Side-chain requirements for a minibinder against a YdhG-like protein

A protein surface that mixes aromatic rings with charged and polar groups poses a double problem: a binder must cover the rings closely while replacing the water it strips from their polar neighbors. The site studied here, on a YdhG-like domain-containing protein from Actinomycetota, presented such a mixture across its strands and loops. All structures and binding effects described were computed, and none was tested by experiment.

The target sequence was: MTSAPNSSSASTSFSTVSKQRHGEMTDDMTVDEYLENAPEPHRTTLCQIRESLRNILPEATEGLSYGVPAFMIDGTPVAGYAYFKNHCGFYPHSGSVLASVADELADYDWAKGTLRFPIDAPLPHSLLARLVEARTKQMGT

The starting design, a helical minibinder of 87 residues, was: EEEDVEKEIELLEDFIEKIENLLEEYDNGEISADEIDDKFFELLPVYEELVDYWEKNGGKYSLEEIEELIKKIRKMLYEMMKKIREQ

In the starting model, the binder's second helix ran from target R116, past Y91, Y66 and H93, to H22 and R21, with the third helix lying alongside it. Each trial made one or more swaps in the incumbent, the best binder found up to that point.

Trial 1 made the swap D52Q in the second helix, and predicted association with the target was on par with that of the incumbent. D52 had formed a hydrogen bond with target H22, whereas the longer, neutral glutamine only grazed target T76. The binder also moved, losing the salt bridge between its D37 and target R116. Neither polar link appeared indispensable, but the swap was not retained.

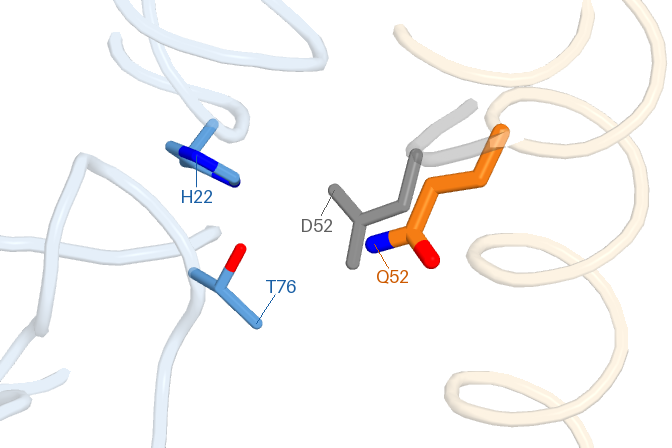
D52Q beside target H22 and T76, with the old side chain in gray, the new one in orange and target residues in blue. In every panel, a dashed line is a polar contact in that particular model; the description keeps to bonds found in a majority of the models.

Trial 2 introduced M81L in the third helix, and recognition of the target was expected to deteriorate. M81 had rested against target V68, but the variant could not be docked reliably. Leucine is also hydrophobic, though shorter and branched, so the position may have depended on methionine's reach and flexibility.

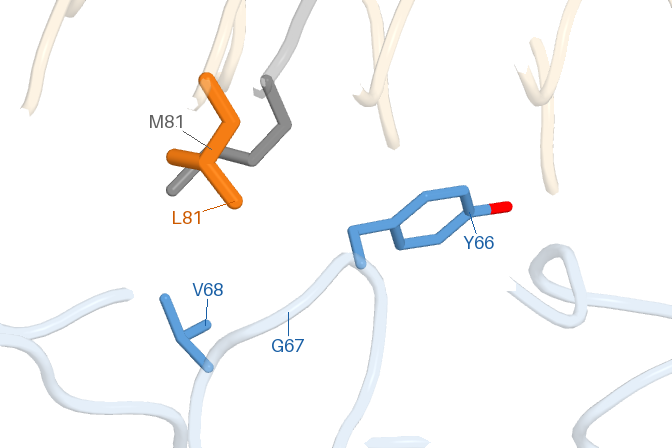
M81L with target Y66, G67 and V68.

In trial 3, I70A in the third helix was predicted to leave binding unchanged. The isoleucine had made no consistent contact with the target. Alanine settled against target R21, while binder F40 lost touch with target Y66. The exchange brought no evident benefit, and the starting design remained the incumbent.

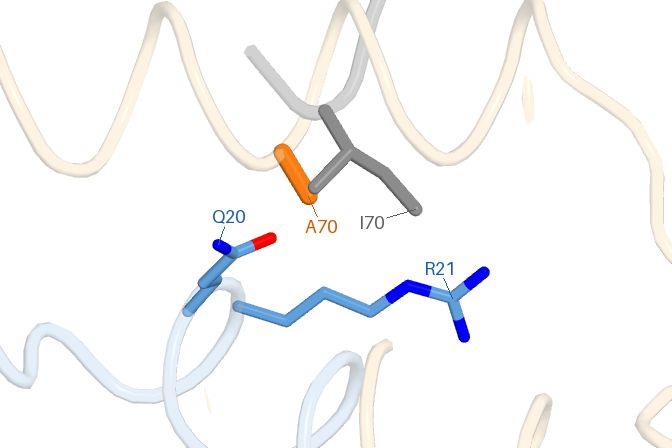
I70A near target Q20 and R21.

For the binder carrying L11F in the first helix, in trial 4, modeled association was favored over that of the incumbent. Neither residue maintained contact with the target, so direct contacts did not explain the gain. The binder did adopt a different position, and the larger ring may have acted indirectly, through the packing of the helices. L11F was carried forward.

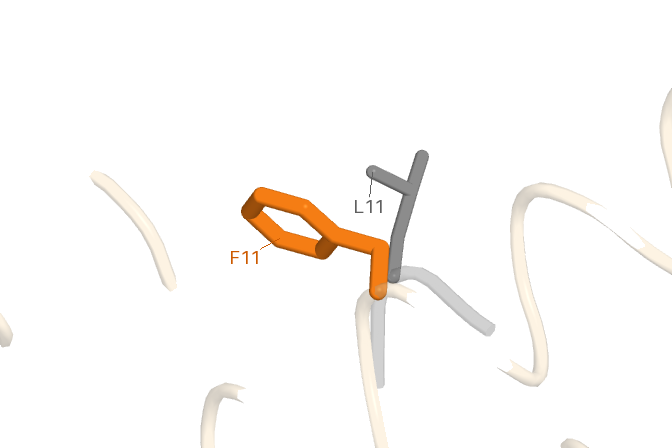
L11F, with the old binder laid onto the new pose and no target residue close enough to draw.

Trial 5 combined D38S and V51I, both in the second helix, and recognition was predicted to worsen. D38 had lain against target A111 and formed a salt bridge with target R116, while V51 had touched target S18. The variant yielded no dependable model of the complex. Serine cannot supply the lost charge, but the extra bulk of isoleucine could also have been responsible.

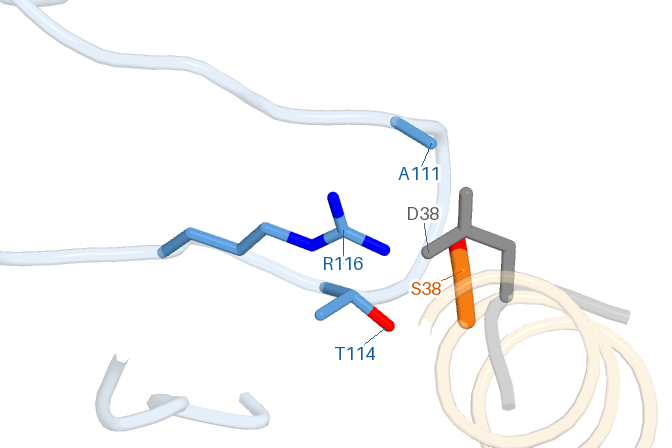
D38S with target A111, T114 and R116.

In trial 6, L77D in the third helix was predicted to weaken binding. L77 had leaned on the ring of target Y66, and aspartate kept no regular contact. The binder slid to a new position, gaining hydrogen bonds to target H87 and the K85 backbone but leaving the target loop from A111 to G113. A carboxylate, costly to strip of water, was probably a poor cover for an aromatic ring.

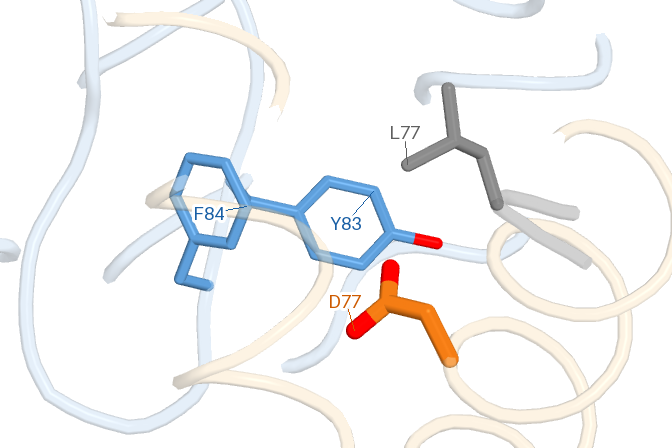
L77D with target Y83 and F84, the old binder laid onto the new pose.

With E48N in the second helix, in trial 7, predicted association was favored over that of the incumbent. E48 had been hydrogen bonded to target H93. The shorter, neutral asparagine lay against target H22 instead, and binder F41 gained contact with H93. Removing a charge from the interface and letting a ring approach the histidine may have outweighed the lost bond. E48N joined L11F in the incumbent.

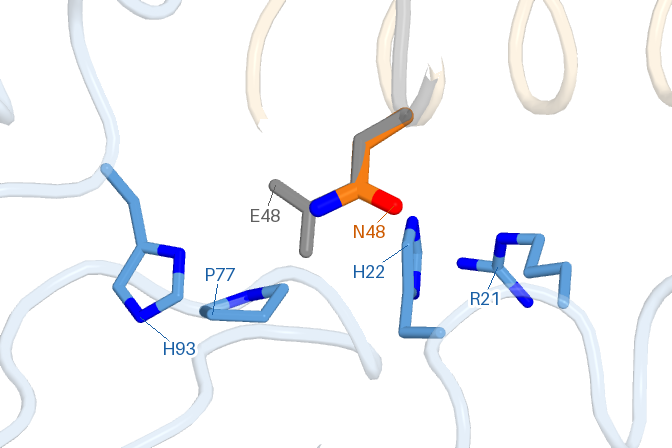
E48N among target R21, H22, P77 and H93.

Trial 8 made the swap R74T in the third helix, and recognition was expected to continue unaltered. R74 had stretched across target Q20, R21 and Y66. Threonine kept only Y66, while binder E67 picked up target F14. The arginine's charge and length thus seemed dispensable, though the incumbent was kept.

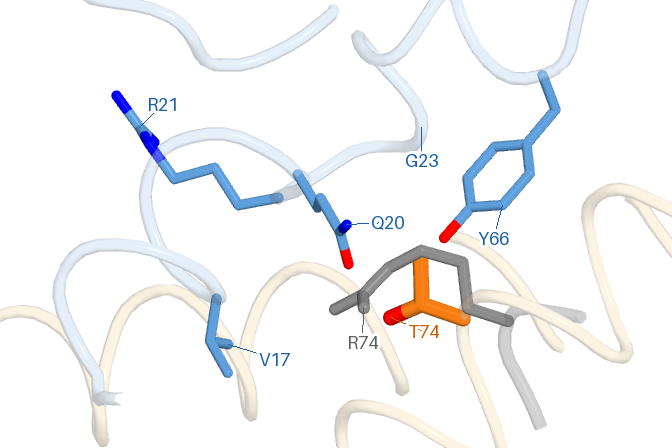
R74T with target V17, Q20, R21, G23 and Y66.

In trial 9, L44V and E55A together, both in the second helix, were predicted to weaken binding greatly. Valine still met target Y66, as leucine had. Alanine, however, gave up everything E55 had provided: contact with target F14, a hydrogen bond to S18 and a salt bridge to R21. The binder was displaced, and although its N48 gained a hydrogen bond to Y66, its R74 and L77 both left that ring. Either swap could have caused the disruption.

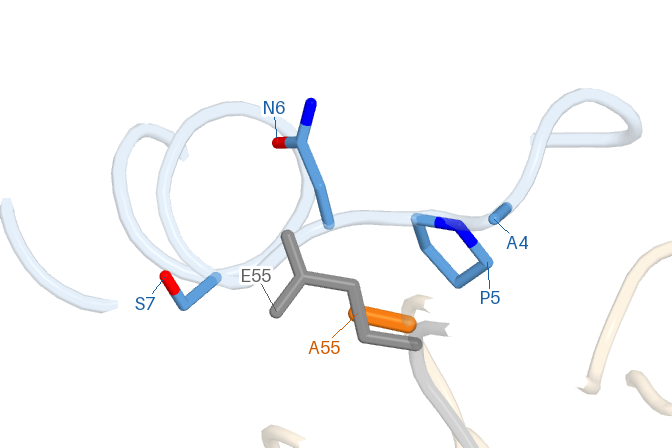
E55A with target A4, P5, N6 and S7, the old binder laid onto the new pose.

For the binder carrying F41E in the second helix, in trial 10, computed association was strongly disfavored relative to the incumbent. F41 had sat among target V68, Y91 and H93, and without it no convincing bound arrangement emerged. The swap probably cost twice, removing a broad nonpolar surface and placing a charge where water could not easily reach it.

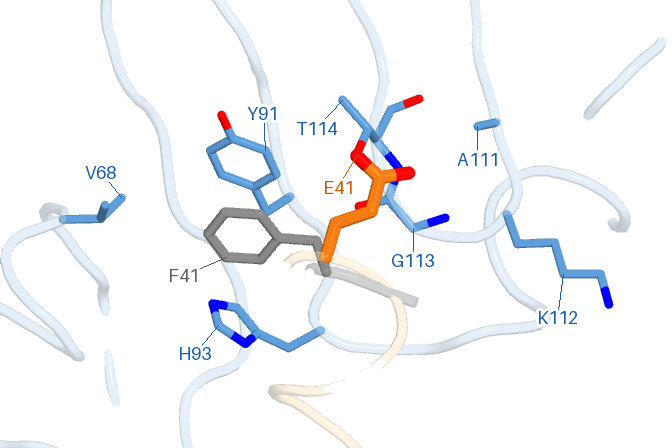
F41E with target V68, Y91, H93 and A111 to T114, the variant laid onto the earlier design's pose.

Trial 11 introduced L77Y in the third helix, and recognition was expected to deteriorate sharply. Leucine's contact with target Y66 might have suggested room for ring stacking, but the tyrosine variant could not be placed with confidence. Taken with L77D, this implied a position that needed a nonpolar side chain of moderate size.

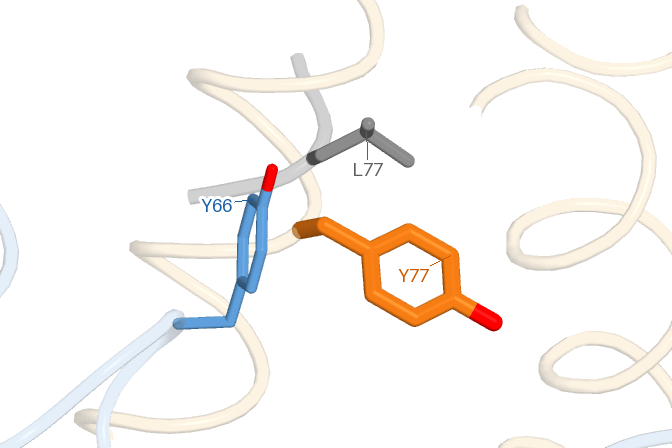
L77Y beside target Y66.

In trial 12, the third-helix swaps E67R and Y78E were predicted to leave binding unchanged. E67 had touched target V17, which arginine did not. Y78 had contacted target G23, M25 and Y66 and was hydrogen bonded to the G23 backbone, whereas glutamate retained only Y66. Binder F41 also left target H93, and binder R74 left Y66. The contacts did not explain why so many losses were tolerated, and neither swap was kept.

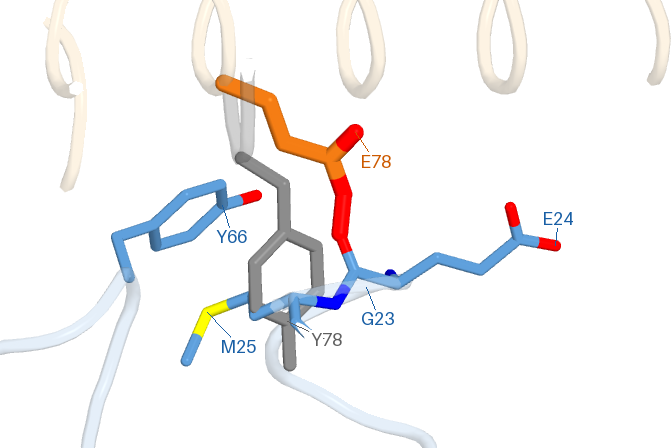
Y78E with target G23, E24, M25 and Y66.

With E55D in the second helix and Y78F in the third, in trial 13, modeled association was on par with that of the incumbent. The shorter aspartate lost the bonds to target S18 and R21 and merely brushed F14 and S15. Phenylalanine stayed against target M25 and Y66 but lacked a hydroxyl for the G23 backbone. These polar links therefore appeared optional, suggesting that their loss at position 55 was not the whole explanation for trial 9. The incumbent stood.

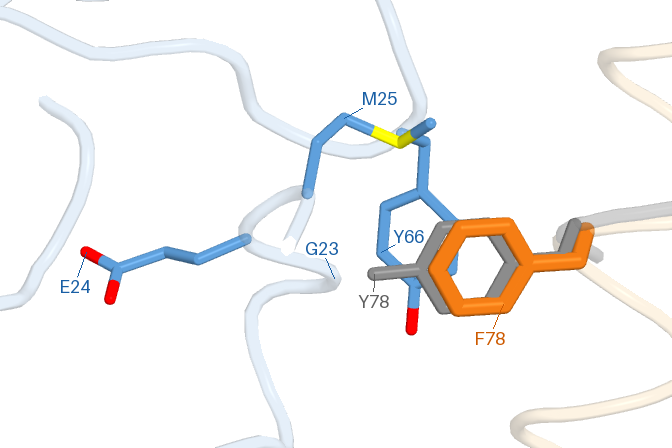
Y78F with target G23, E24, M25 and Y66.

Trial 14 made the swap R74A in the third helix, and recognition was predicted to decline. Alanine abandoned target Q20 and R21 and scarcely reached Y66. Binder I70 also left target F14, and a new hydrogen bond from binder R85 to the target G67 backbone did not compensate. Since threonine had been tolerated, some bulk seemed to matter here more than charge, although trial 12 showed that the Y66 contact itself could lapse without a predicted penalty.

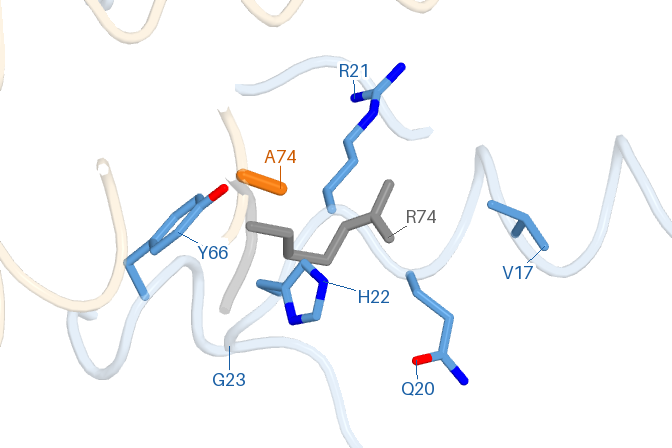
R74A with target V17, Q20 to G23, and Y66.

In trial 15, D34N and D37E in the second helix were predicted to strengthen binding greatly. Both aspartates had only skimmed the target. N34 now lay against target R116 and made a backbone hydrogen bond with it. E37, one methylene longer than before, contacted target F84 and T114, formed hydrogen bonds with H87 and Y91, and made a salt bridge with R116. The extra reach plausibly brought the carboxylate into this cluster of donors, although neither swap was tested alone. Both were carried forward.

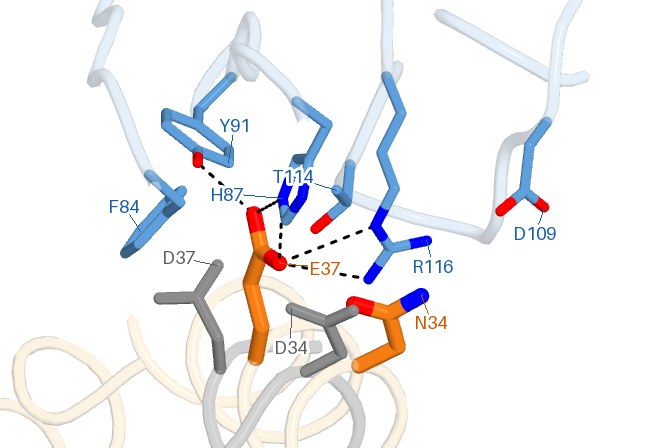
D37E and D34N with target F84, H87, Y91, D109, T114 and R116.

For the binder carrying R74H and L77P in the third helix, in trial 16, predicted association was strongly disfavored relative to the incumbent. Histidine touched target V17 in place of Y66. Proline kept leucine's contact with Y66, and binder Y47 gained a hydrogen bond to that residue, but binder F40 and F41 lost target Y66 and G113, respectively. Proline lacks the amide hydrogen that a helix needs and was the likelier cause, though its effect was not isolated.

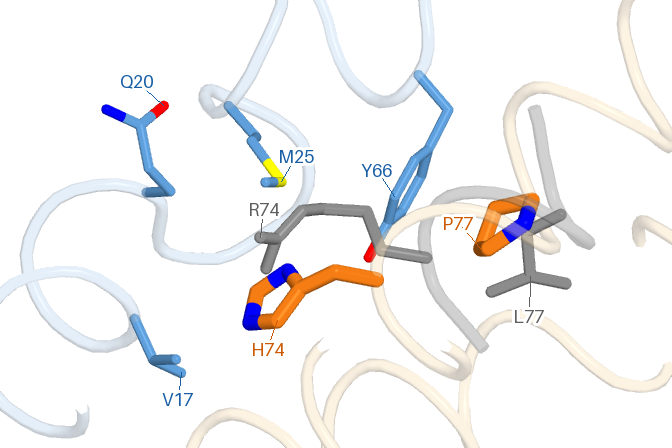
R74H and L77P with target V17, Q20, M25 and Y66, the old binder laid onto the new pose.

Trial 17 paired L44I with V51I in the second helix, and recognition was expected to deteriorate. L44 had spanned target Y66 and H93, whereas isoleucine reached only Y66. Position 51 lost its faint contact with target R21. Branching next to the backbone may have suited position 44 poorly, as with valine in trial 9, but V51I had also been present in trial 5 and could not be cleared.

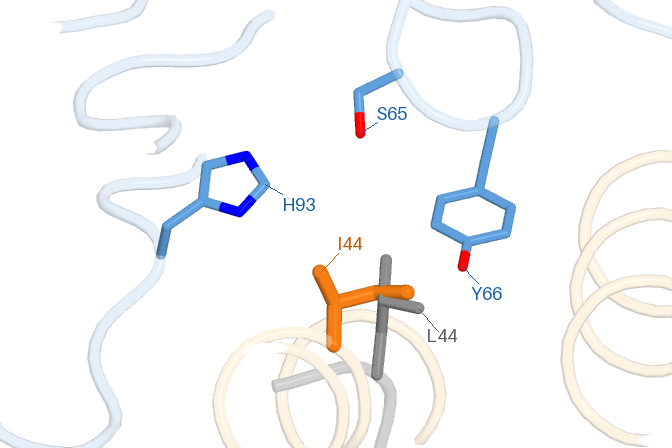
L44I with target S65, Y66 and H93.

In trial 18, K82Q in the third helix was predicted to leave binding unchanged. Neither side chain engaged the target consistently, and the loss of contact between binder Q87 and target F84 carried no evident cost. The swap was not retained.

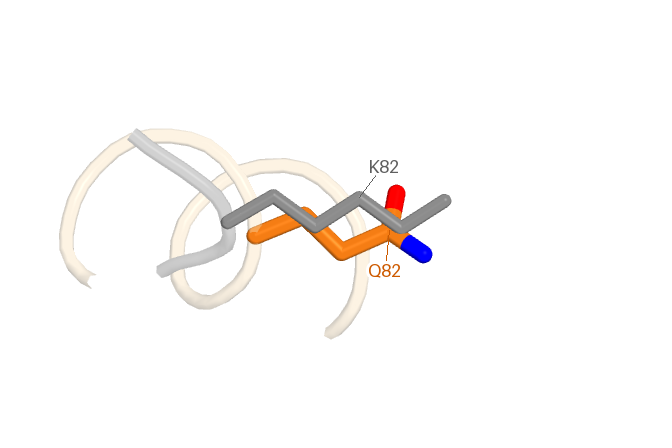
K82Q, with no target residue close enough to draw.

The best design overall came from trial 15 and carried L11F, D34N, D37E and E48N. It was predicted to bind far better than the starting design, and its interface was modeled with confidence.

Its sequence was: EEEDVEKEIEFLEDFIEKIENLLEEYDNGEISANEIEDKFFELLPVYNELVDYWEKNGGKYSLEEIEELIKKIRKMLYEMMKKIREQ

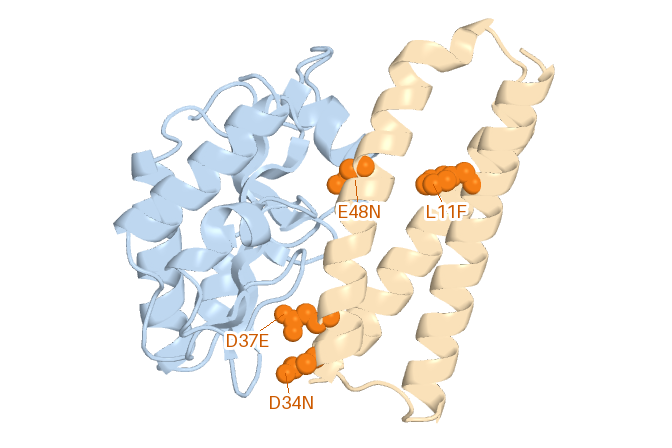
The whole final complex, with the target in pale blue, the binder in pale orange and side chains that differ from the start as orange spheres.

Overall, the predictions favored a nonpolar center: an aromatic ring at binder position 41 against target V68 and Y91, leucine at 77 against target Y66, and a flexible methionine at 81 reaching Y66 and V68. With less certainty, they favored leucine at 44, between target Y66 and H93. Beside this center, they favored a long acid at 37 to meet target H87, Y91 and R116, paired with a neutral amide at 34, while D38 remained bridged to R116. Asparagine was preferred to glutamate at 48, and phenylalanine to leucine at 11, away from the interface. Binder positions 52, 67, 70, 78 and 82 tolerated the replacements tried. The models argued against acids at 41 or 77, tyrosine and probably proline at 77, leucine at 81, and trimming position 74 down to alanine.